Shaping a minibinder against a Bacillaceae ABM domain

The site on this ABM domain-containing protein from Bacillaceae posed a problem of mixed chemistry. Across its helices and strands, phenylalanine, methionine and alanine lay among histidines, lysines and polar backbone groups. A 68-residue helical minibinder had to cover the greasy parts without stranding the polar ones away from water or a partner.

Target sequence: MFVVNASFETEKKFEERLKQKAKKNKTEIEEAKGNLSFECWKKDSADKVEYIFVSKWEEKQFFQAWISREEHVNEHKEANKKKTKAFSEAMEIKKTLRFYEAVEEDILS

Starting binder: QSEEERELELRKIAYDIAYRLGRYFRARGNIEAAGTFFVLLEMAENMGEDVEEVRREIRAAYRRFRNQ

Here is the predicted structure of the unmutated complex.
Amino acid sequence: MFVVNASFETEKKFEERLKQKAKKNKTEIEEAKGNLSFECWKKDSADKVEYIFVSKWEEKQFFQAWISREEHVNEHKEANKKKTKAFSEAMEIKKTLRFYEAVEEDILS
Amino acid sequence: QSEEERELELRKIAYDIAYRLGRYFRARGNIEAAGTFFVLLEMAENMGEDVEEVRREIRAAYRRFRNQ
Repeated sequence: MFVVNASFETEKKFEERLKQKAKKNKTEIEEAKGNLSFECWKKDSADKVEYIFVSKWEEKQFFQAWISREEHVNEHKEANKKKTKAFSEAMEIKKTLRFYEAVEEDILS
Repeated sequence: QSEEERELELRKIAYDIAYRLGRYFRARGNIEAAGTFFVLLEMAENMGEDVEEVRREIRAAYRRFRNQ
């Protein structure tokens, strides 16, 4: 089992962008081959909000196929045409990716 | 040119390289490579990641996959 933790932290005034991203990702990831689950967690602080997308996959290769899918390639093709503006908006969100493998049950016992 | 403008430009370059390599390997059916470069693309786009580390990872991934 392969686990992806995607953290998105931004100023509270930009939270609607994270909500829309979460809705889109939930739909797309839950339909993806090899996806086992998708959860979205929220943390509020004084001036920031963080959304964490936790997705579990049967194997790493299913996640790799999902993140390199044609729709995602086409999204970046459009962003490249508007590169400066889109990149400035992306810089308002601090994104961190973490990857995990499930520890097998025989190790835990 | 401010330090922030310079960093933004370096991130755009890293983003563009990772995007082009991701497309290149995807077109050739190398999903492992495509996935690797699209992850690096996401990291290059983000102020939370050290851009020089992302650039090093892009180069290392390219060396790994060009010989496959």

All structures and binding outcomes here came from computation, and none was measured. Mutations always refer to the binder, and the starting sequence served as the first working design.

1. D16E+A34L+F38W. Binder F38, on helix 2, lay against target I67, S68, V73 and H76, while A34 grazed target S68 and D16 had no regular partner. Where these mutations were made, predicted affinity fell steeply. The model could not place the binder reliably. Enlarging two side chains a helical turn apart may have crowded the surface around target S68.

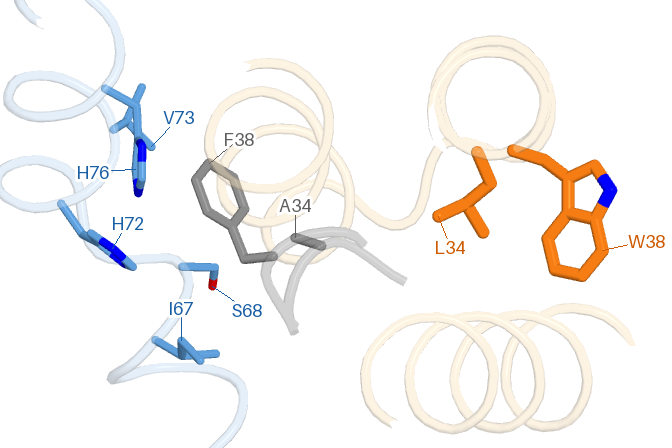
F38W and A34L laid onto the earlier pose, with old side chains in gray, new ones in orange and target I67, S68, H72, V73 and H76 in blue. Here and below, any dashes link polar atoms that lie close in one sampled model; a bond that most other predictions lack is treated as absent in the text.

2. Y15Q+Y19E. On helix 1, Y15 hydrogen-bonded to target H76 and touched target F87, while Y19 covered target H76 and K77. Our calculations indicated that the pair disfavored complex formation. Q15 made no lasting contact, E19 formed a salt bridge with target K77, and binder L8 and R11 let go of target M91. The new ion pair apparently could not repay the loss of aromatic packing.

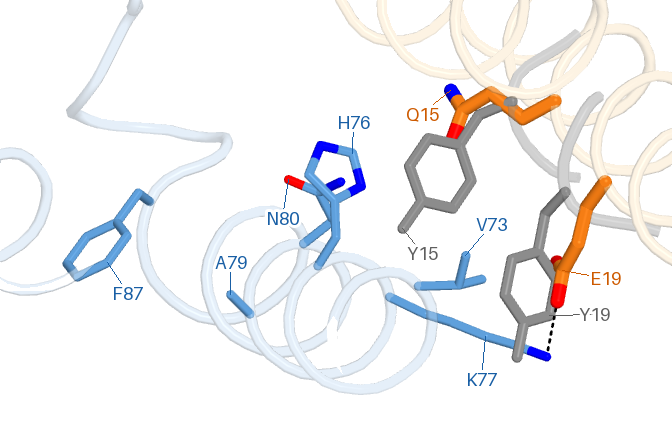
Y15Q and Y19E near target H76, K77, N80 and F87.

3. Y19R+F38I+E42L. Besides the rings at 19 and 38, both touching target H76, this design replaced helix 2 residue E42, which hydrogen-bonded to target H72 and H76 and paired with target K95. Given these mutations, the model expected greatly diminished binding. No dependable complex emerged. Leucine could supply none of the carboxylate's polar interactions, a plausible cost, though not separable from losing the rings.

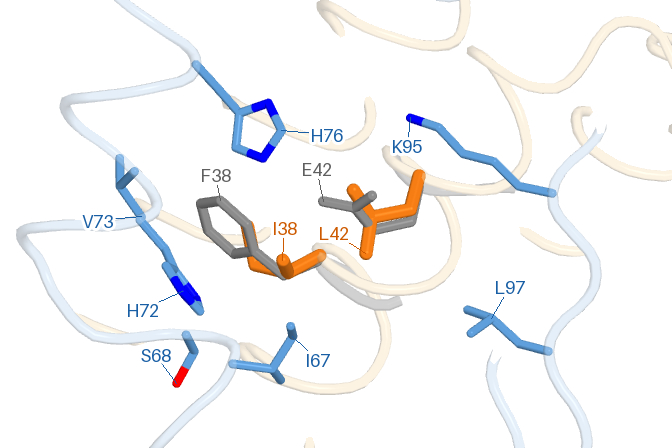
F38I and E42L with target I67, H72, V73, H76 and K95.

4. R11M+F38T+V39W. R11 on helix 1 leaned on target F87 and M91. On helix 2, F38 covered the patch around target I67, and V39 met target F63 and F99. Against the working design, the variant lost heavily on predicted affinity. Its placement was uncertain, so I could only infer that threonine underfilled one patch or tryptophan overfilled the next.

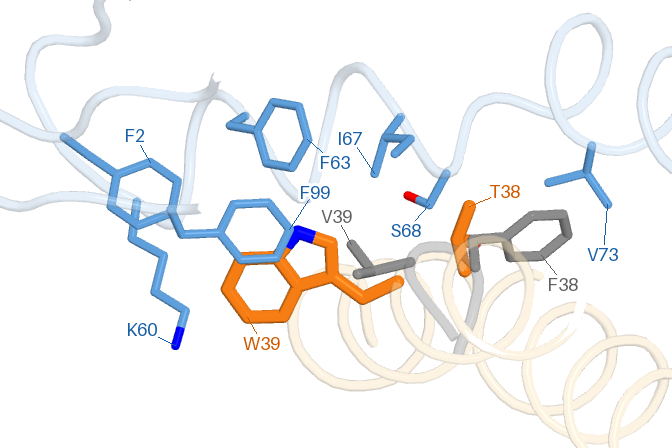
F38T and V39W among target F63, I67, S68, V73 and F99.

5. Y19L+G35H+E45Y. Y19 rested on target H76 and K77. On helix 2, G35 skimmed target Q64, I67 and S68, and E45 lay against target F87. With these substitutions, modelled affinity dropped. There was no trustworthy pose to inspect. Histidine may have lacked room where glycine had been, but either other mutation could have contributed.

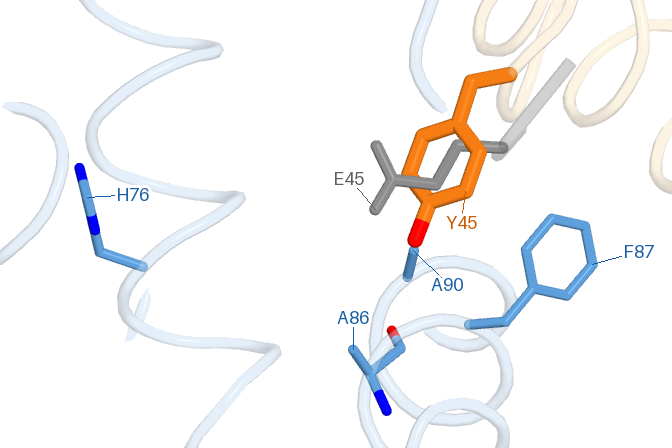
E45Y beside target H76, A86, F87 and A90.

6. V39T+E45F. V39 touched target F63 and F99, and E45 touched only target F87. The calculations indicated that this pair strongly favored complex formation, and it became the working design. F45 spread across target H76, A86, F87 and A90, while T39 kept only target F99. Binder Y15 also reached target N80 and the backbone of H76. Replacing a charge with a ring on a largely nonpolar patch was the likeliest explanation, although neither mutation was tested alone.

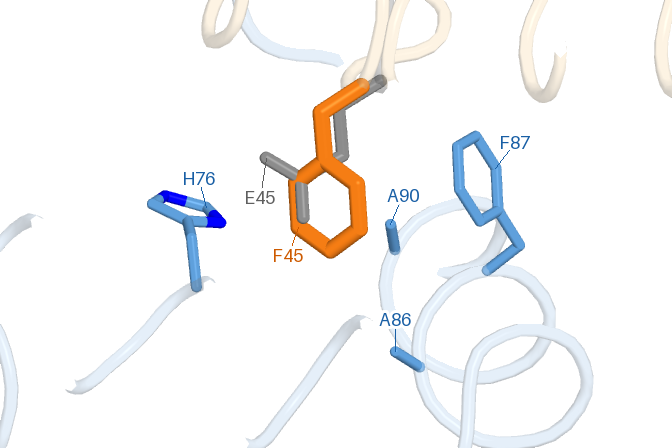
E45F with target H76, A86, F87 and A90.

7. R26E+F38V. R26, on helix 1, hydrogen-bonded to the backbone of target S68 and lay along target E70 and V73. F38 sat on target I67, S68 and V73. Given both changes, the model expected much weaker binding, and it settled on no convincing arrangement. Glutamate could not donate that hydrogen bond and may have been repelled by target E70, while valine probably fell short of the surface the ring had covered.

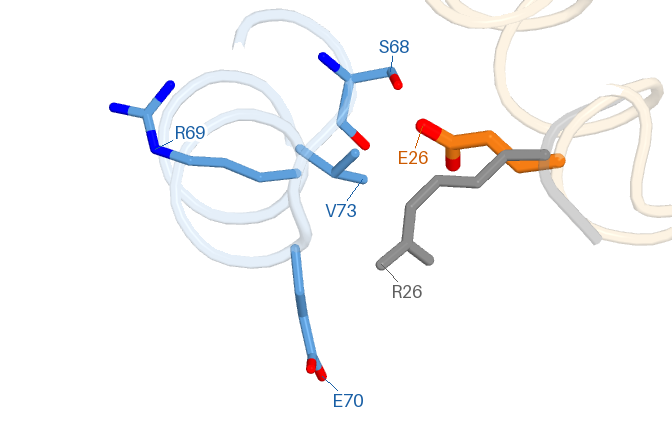
R26E laid onto the earlier pose, near target S68, R69, E70 and V73.

8. R11K+Y15F+L41F. R11 now only brushed target F87. Y15 hydrogen-bonded to the side chain and backbone of target H76, which L41 touched from helix 2. Compared with the working design, this variant lost badly on computed affinity. K11 had no stable partner, F15 shifted to target K77 and N80, and F41 contacted target V73, H76 and K77. Removing the hydroxyl and adding bulk nearby may together have displaced helix 1, since binder K12 also left target K83 and F87.

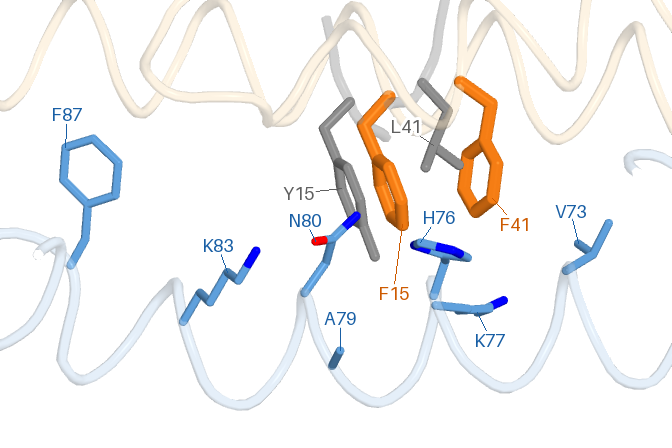
Y15F and L41F around target V73, H76, K77, N80 and F87.

9. Y19Q+F38W. Y19 lay over target H76 and K77, and F38 over target I67, S68 and V73. Where both were replaced, predicted affinity declined sharply. W38 kept its predecessor's partners and added target H76, and Q19 hydrogen-bonded to target N80. However, binder L8 lost target F87 and binder K12 lost target K83. The larger indole may have levered helix 1 away, or glutamine may have been a poor substitute for a ring.

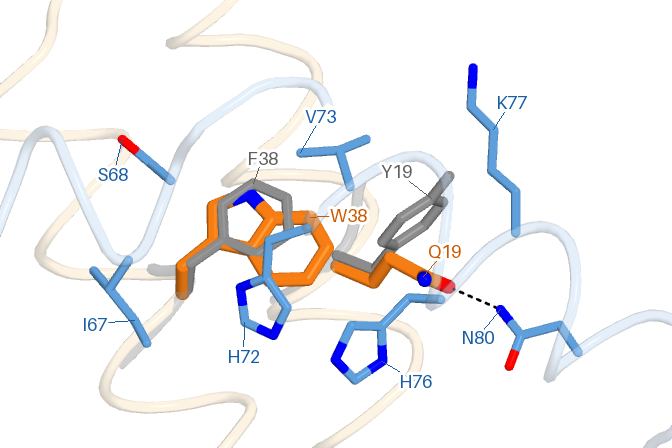
F38W and Y19Q with target I67, S68, V73, H76 and N80.

10. I31L+E49V. I31 on helix 2 touched target A65. E49, in the loop after that helix, lay on target T96, hydrogen-bonded to the backbone of target L97 and formed a salt bridge with target R98. Our calculations indicated that these mutations strongly disfavored association. Neither new side chain held a contact. Valine offered neither charge nor hydrogen bonding, so the loop probably lost an anchor on the target strand.

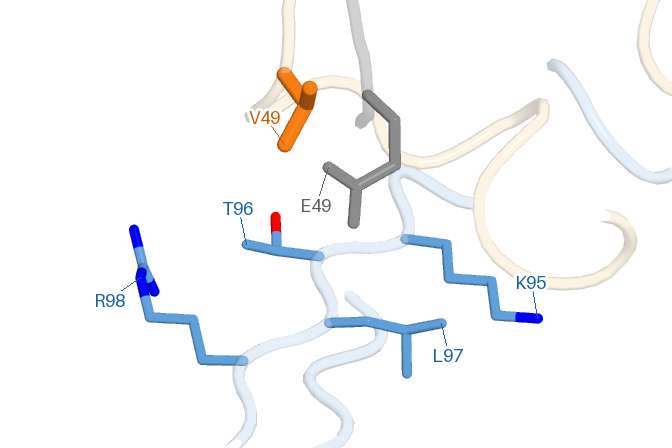
E49V alongside target K95, T96, L97 and R98.

11. A34N+G35L. Both small residues lightly met target S68, and G35 also skirted target Q64 and I67. Given this pair, the model expected markedly diminished binding. N34 still only grazed the target, and L35 pressed on target Q64, while binder R23 lost target V73 and binder R26 lost target E70. Added bulk seemed to hold the helices apart, consistent with designs 1 and 5.

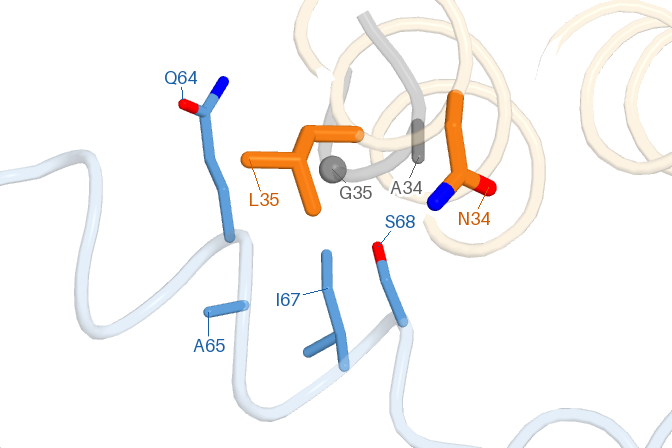
G35L and A34N facing target Q64, A65, I67 and S68.

12. L8F+E32Q+F45I. L8 on helix 1 contacted target F87 and M91, E32 on helix 2 just reached target Q64, and F45 covered target H76, A86, F87 and A90. Against the working design, the variant lost by a wide margin on predicted affinity. F8 and Q32 kept the old partners, but I45 retained only target F87. A short, branched side chain probably could not span that patch.

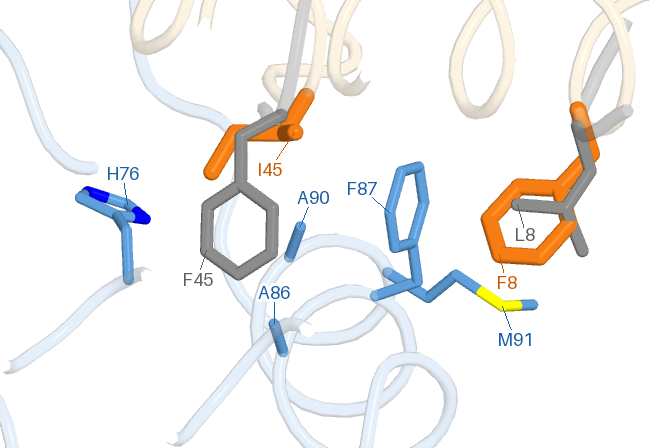
F45I and L8F with target H76, A86, F87, A90 and M91.

13. Y19F+F45M. Y19 lay on target H76 and K77, and F45 bridged target H76 and the patch around F87. Where these mutations were made, modelled affinity was essentially preserved, and the working design stayed unchanged. F19 kept both partners and added target N80, while M45 held target A86 and F87. Flexible methionine seemed a workable substitute, at least beside F19. Binder Y15 lost its bond to the target H76 backbone, suggesting that this bond was dispensable.

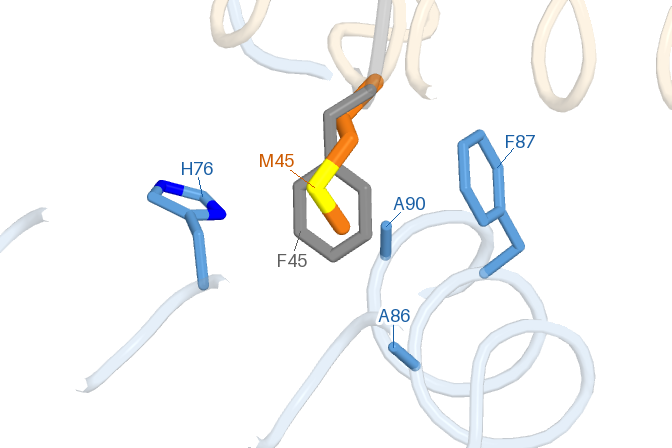
F45M beside target H76, A86, F87 and A90.

14. K12M+G48Y. K12 on helix 1 ran along target K83 and F87, and loop residue G48 made a main-chain hydrogen bond with the backbone of target K95. The calculations indicated that the pair greatly disfavored complex formation. M12 kept the same partners. Y48 hydrogen-bonded to target E9 and touched target T96, but its backbone pairing was gone, and binder E49 lost target T96 and L97. The loop may have needed glycine's flexibility or small size to lie along the strand.

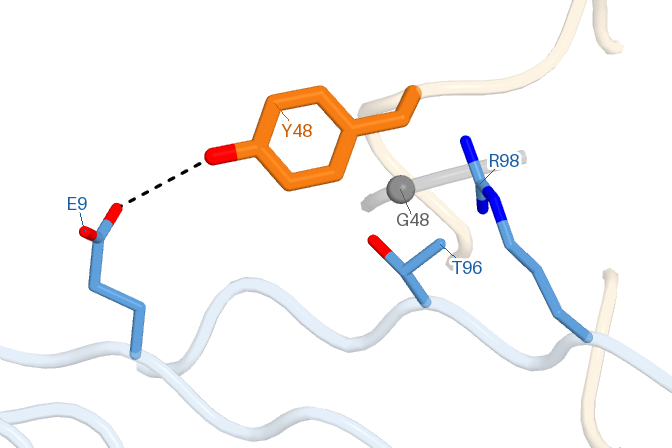
G48Y with target E9, T96 and R98, the old binder laid onto the new pose.

15. D16S+L41V+M47S. In the working design, D16 on helix 1 formed a salt bridge with target K83, L41 touched target H76, and loop residue M47 touched target M91. Given these mutations, the model expected improved binding, and all three were carried forward. S16 hydrogen-bonded to target K83, V41 and S47 kept their partners, and binder Y19 gained packing and a backbone hydrogen bond at target V73. Smaller side chains may have allowed closer seating, though no single mutation could be credited.

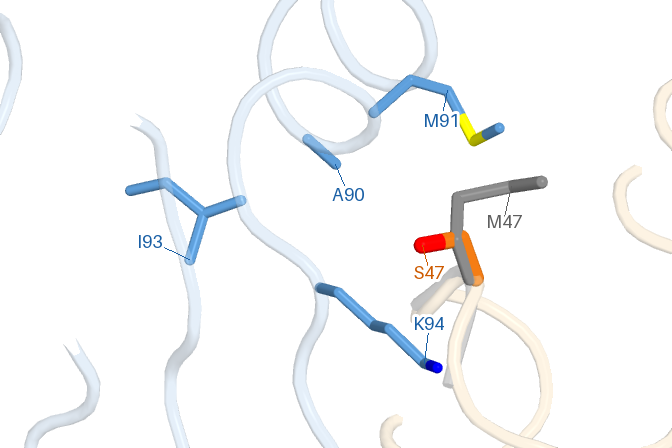
M47S near target A90, M91, I93 and K94.

16. F38D+M43H. F38 still rested on target I67, S68 and V73, while M43 on helix 2 scarcely met target L97. Against the new working design, this variant lost severely on computed affinity. No reliable binding geometry was found. Putting a carboxylate against isoleucine and valine probably carried a steep desolvation cost.

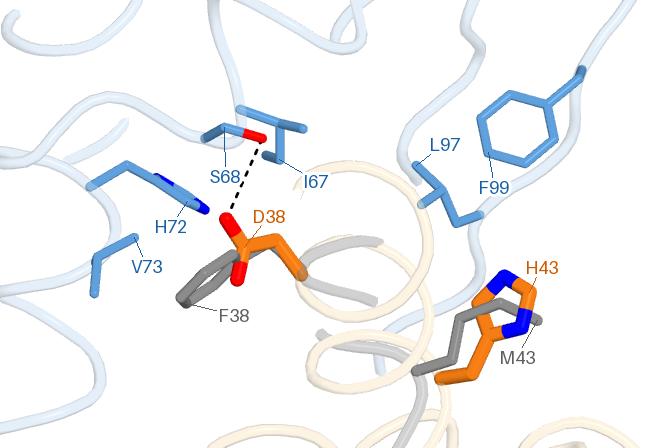
F38D and M43H with target I67, S68, V73, L97 and F99.

17. K12I+N46S. K12 now hydrogen-bonded to target T84 and lay on target F87, and loop residue N46 touched target K95. With both replaced, predicted affinity held about level, and the pair was not adopted. I12 contacted target K83 and F87, S46 added a hydrogen bond to the target K95 backbone, and binder M43 reached target L97 and F99. These gains may have offset the lost bond to target T84.

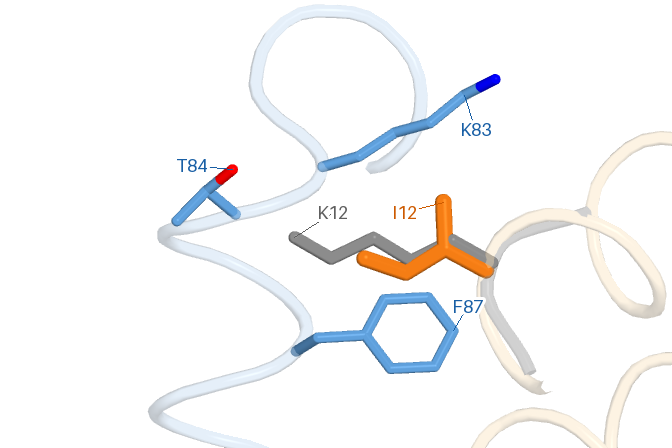
K12I next to target K83, T84 and F87.

The best overall was design 15, which carried D16S+V39T+L41V+E45F+M47S. It was predicted to bind far better than the start, with a confidently modelled interface.

Final binder: QSEEERELELRKIAYSIAYRLGRYFRARGNIEAAGTFFTLVEMAFNSGEDVEEVRREIRAAYRRFRNQ

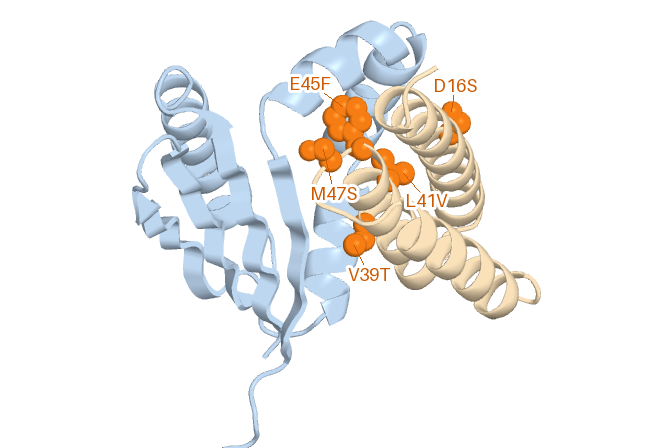
The final complex, with the target in pale blue, the binder in pale orange and the side chains changed from the start as orange spheres.

The predictions favored an aromatic core on the binder: F38 on target I67, S68 and V73, Y15 and Y19 around target H76, and F45 across target A86, F87 and A90. Every design replacing F38 fared much worse, although each carried other mutations. Phenylalanine at 19 and methionine at 45 were tolerated together, suggesting a ring at the first and a far-reaching hydrophobic side chain at the second.

Around that core they favored matched polar groups: R26 at the target S68 backbone, E42 among target H72, H76 and K95, and E49 at target L97 and R98. Smaller residues suited binder positions 16, 41 and 47 as a set, and positions 12 and 46 allowed some freedom. The models argued against adding bulk at binder positions 34, 35 or 48, exchanging the core rings for polar or short branched side chains, and stripping or reversing the charges of the polar anchors.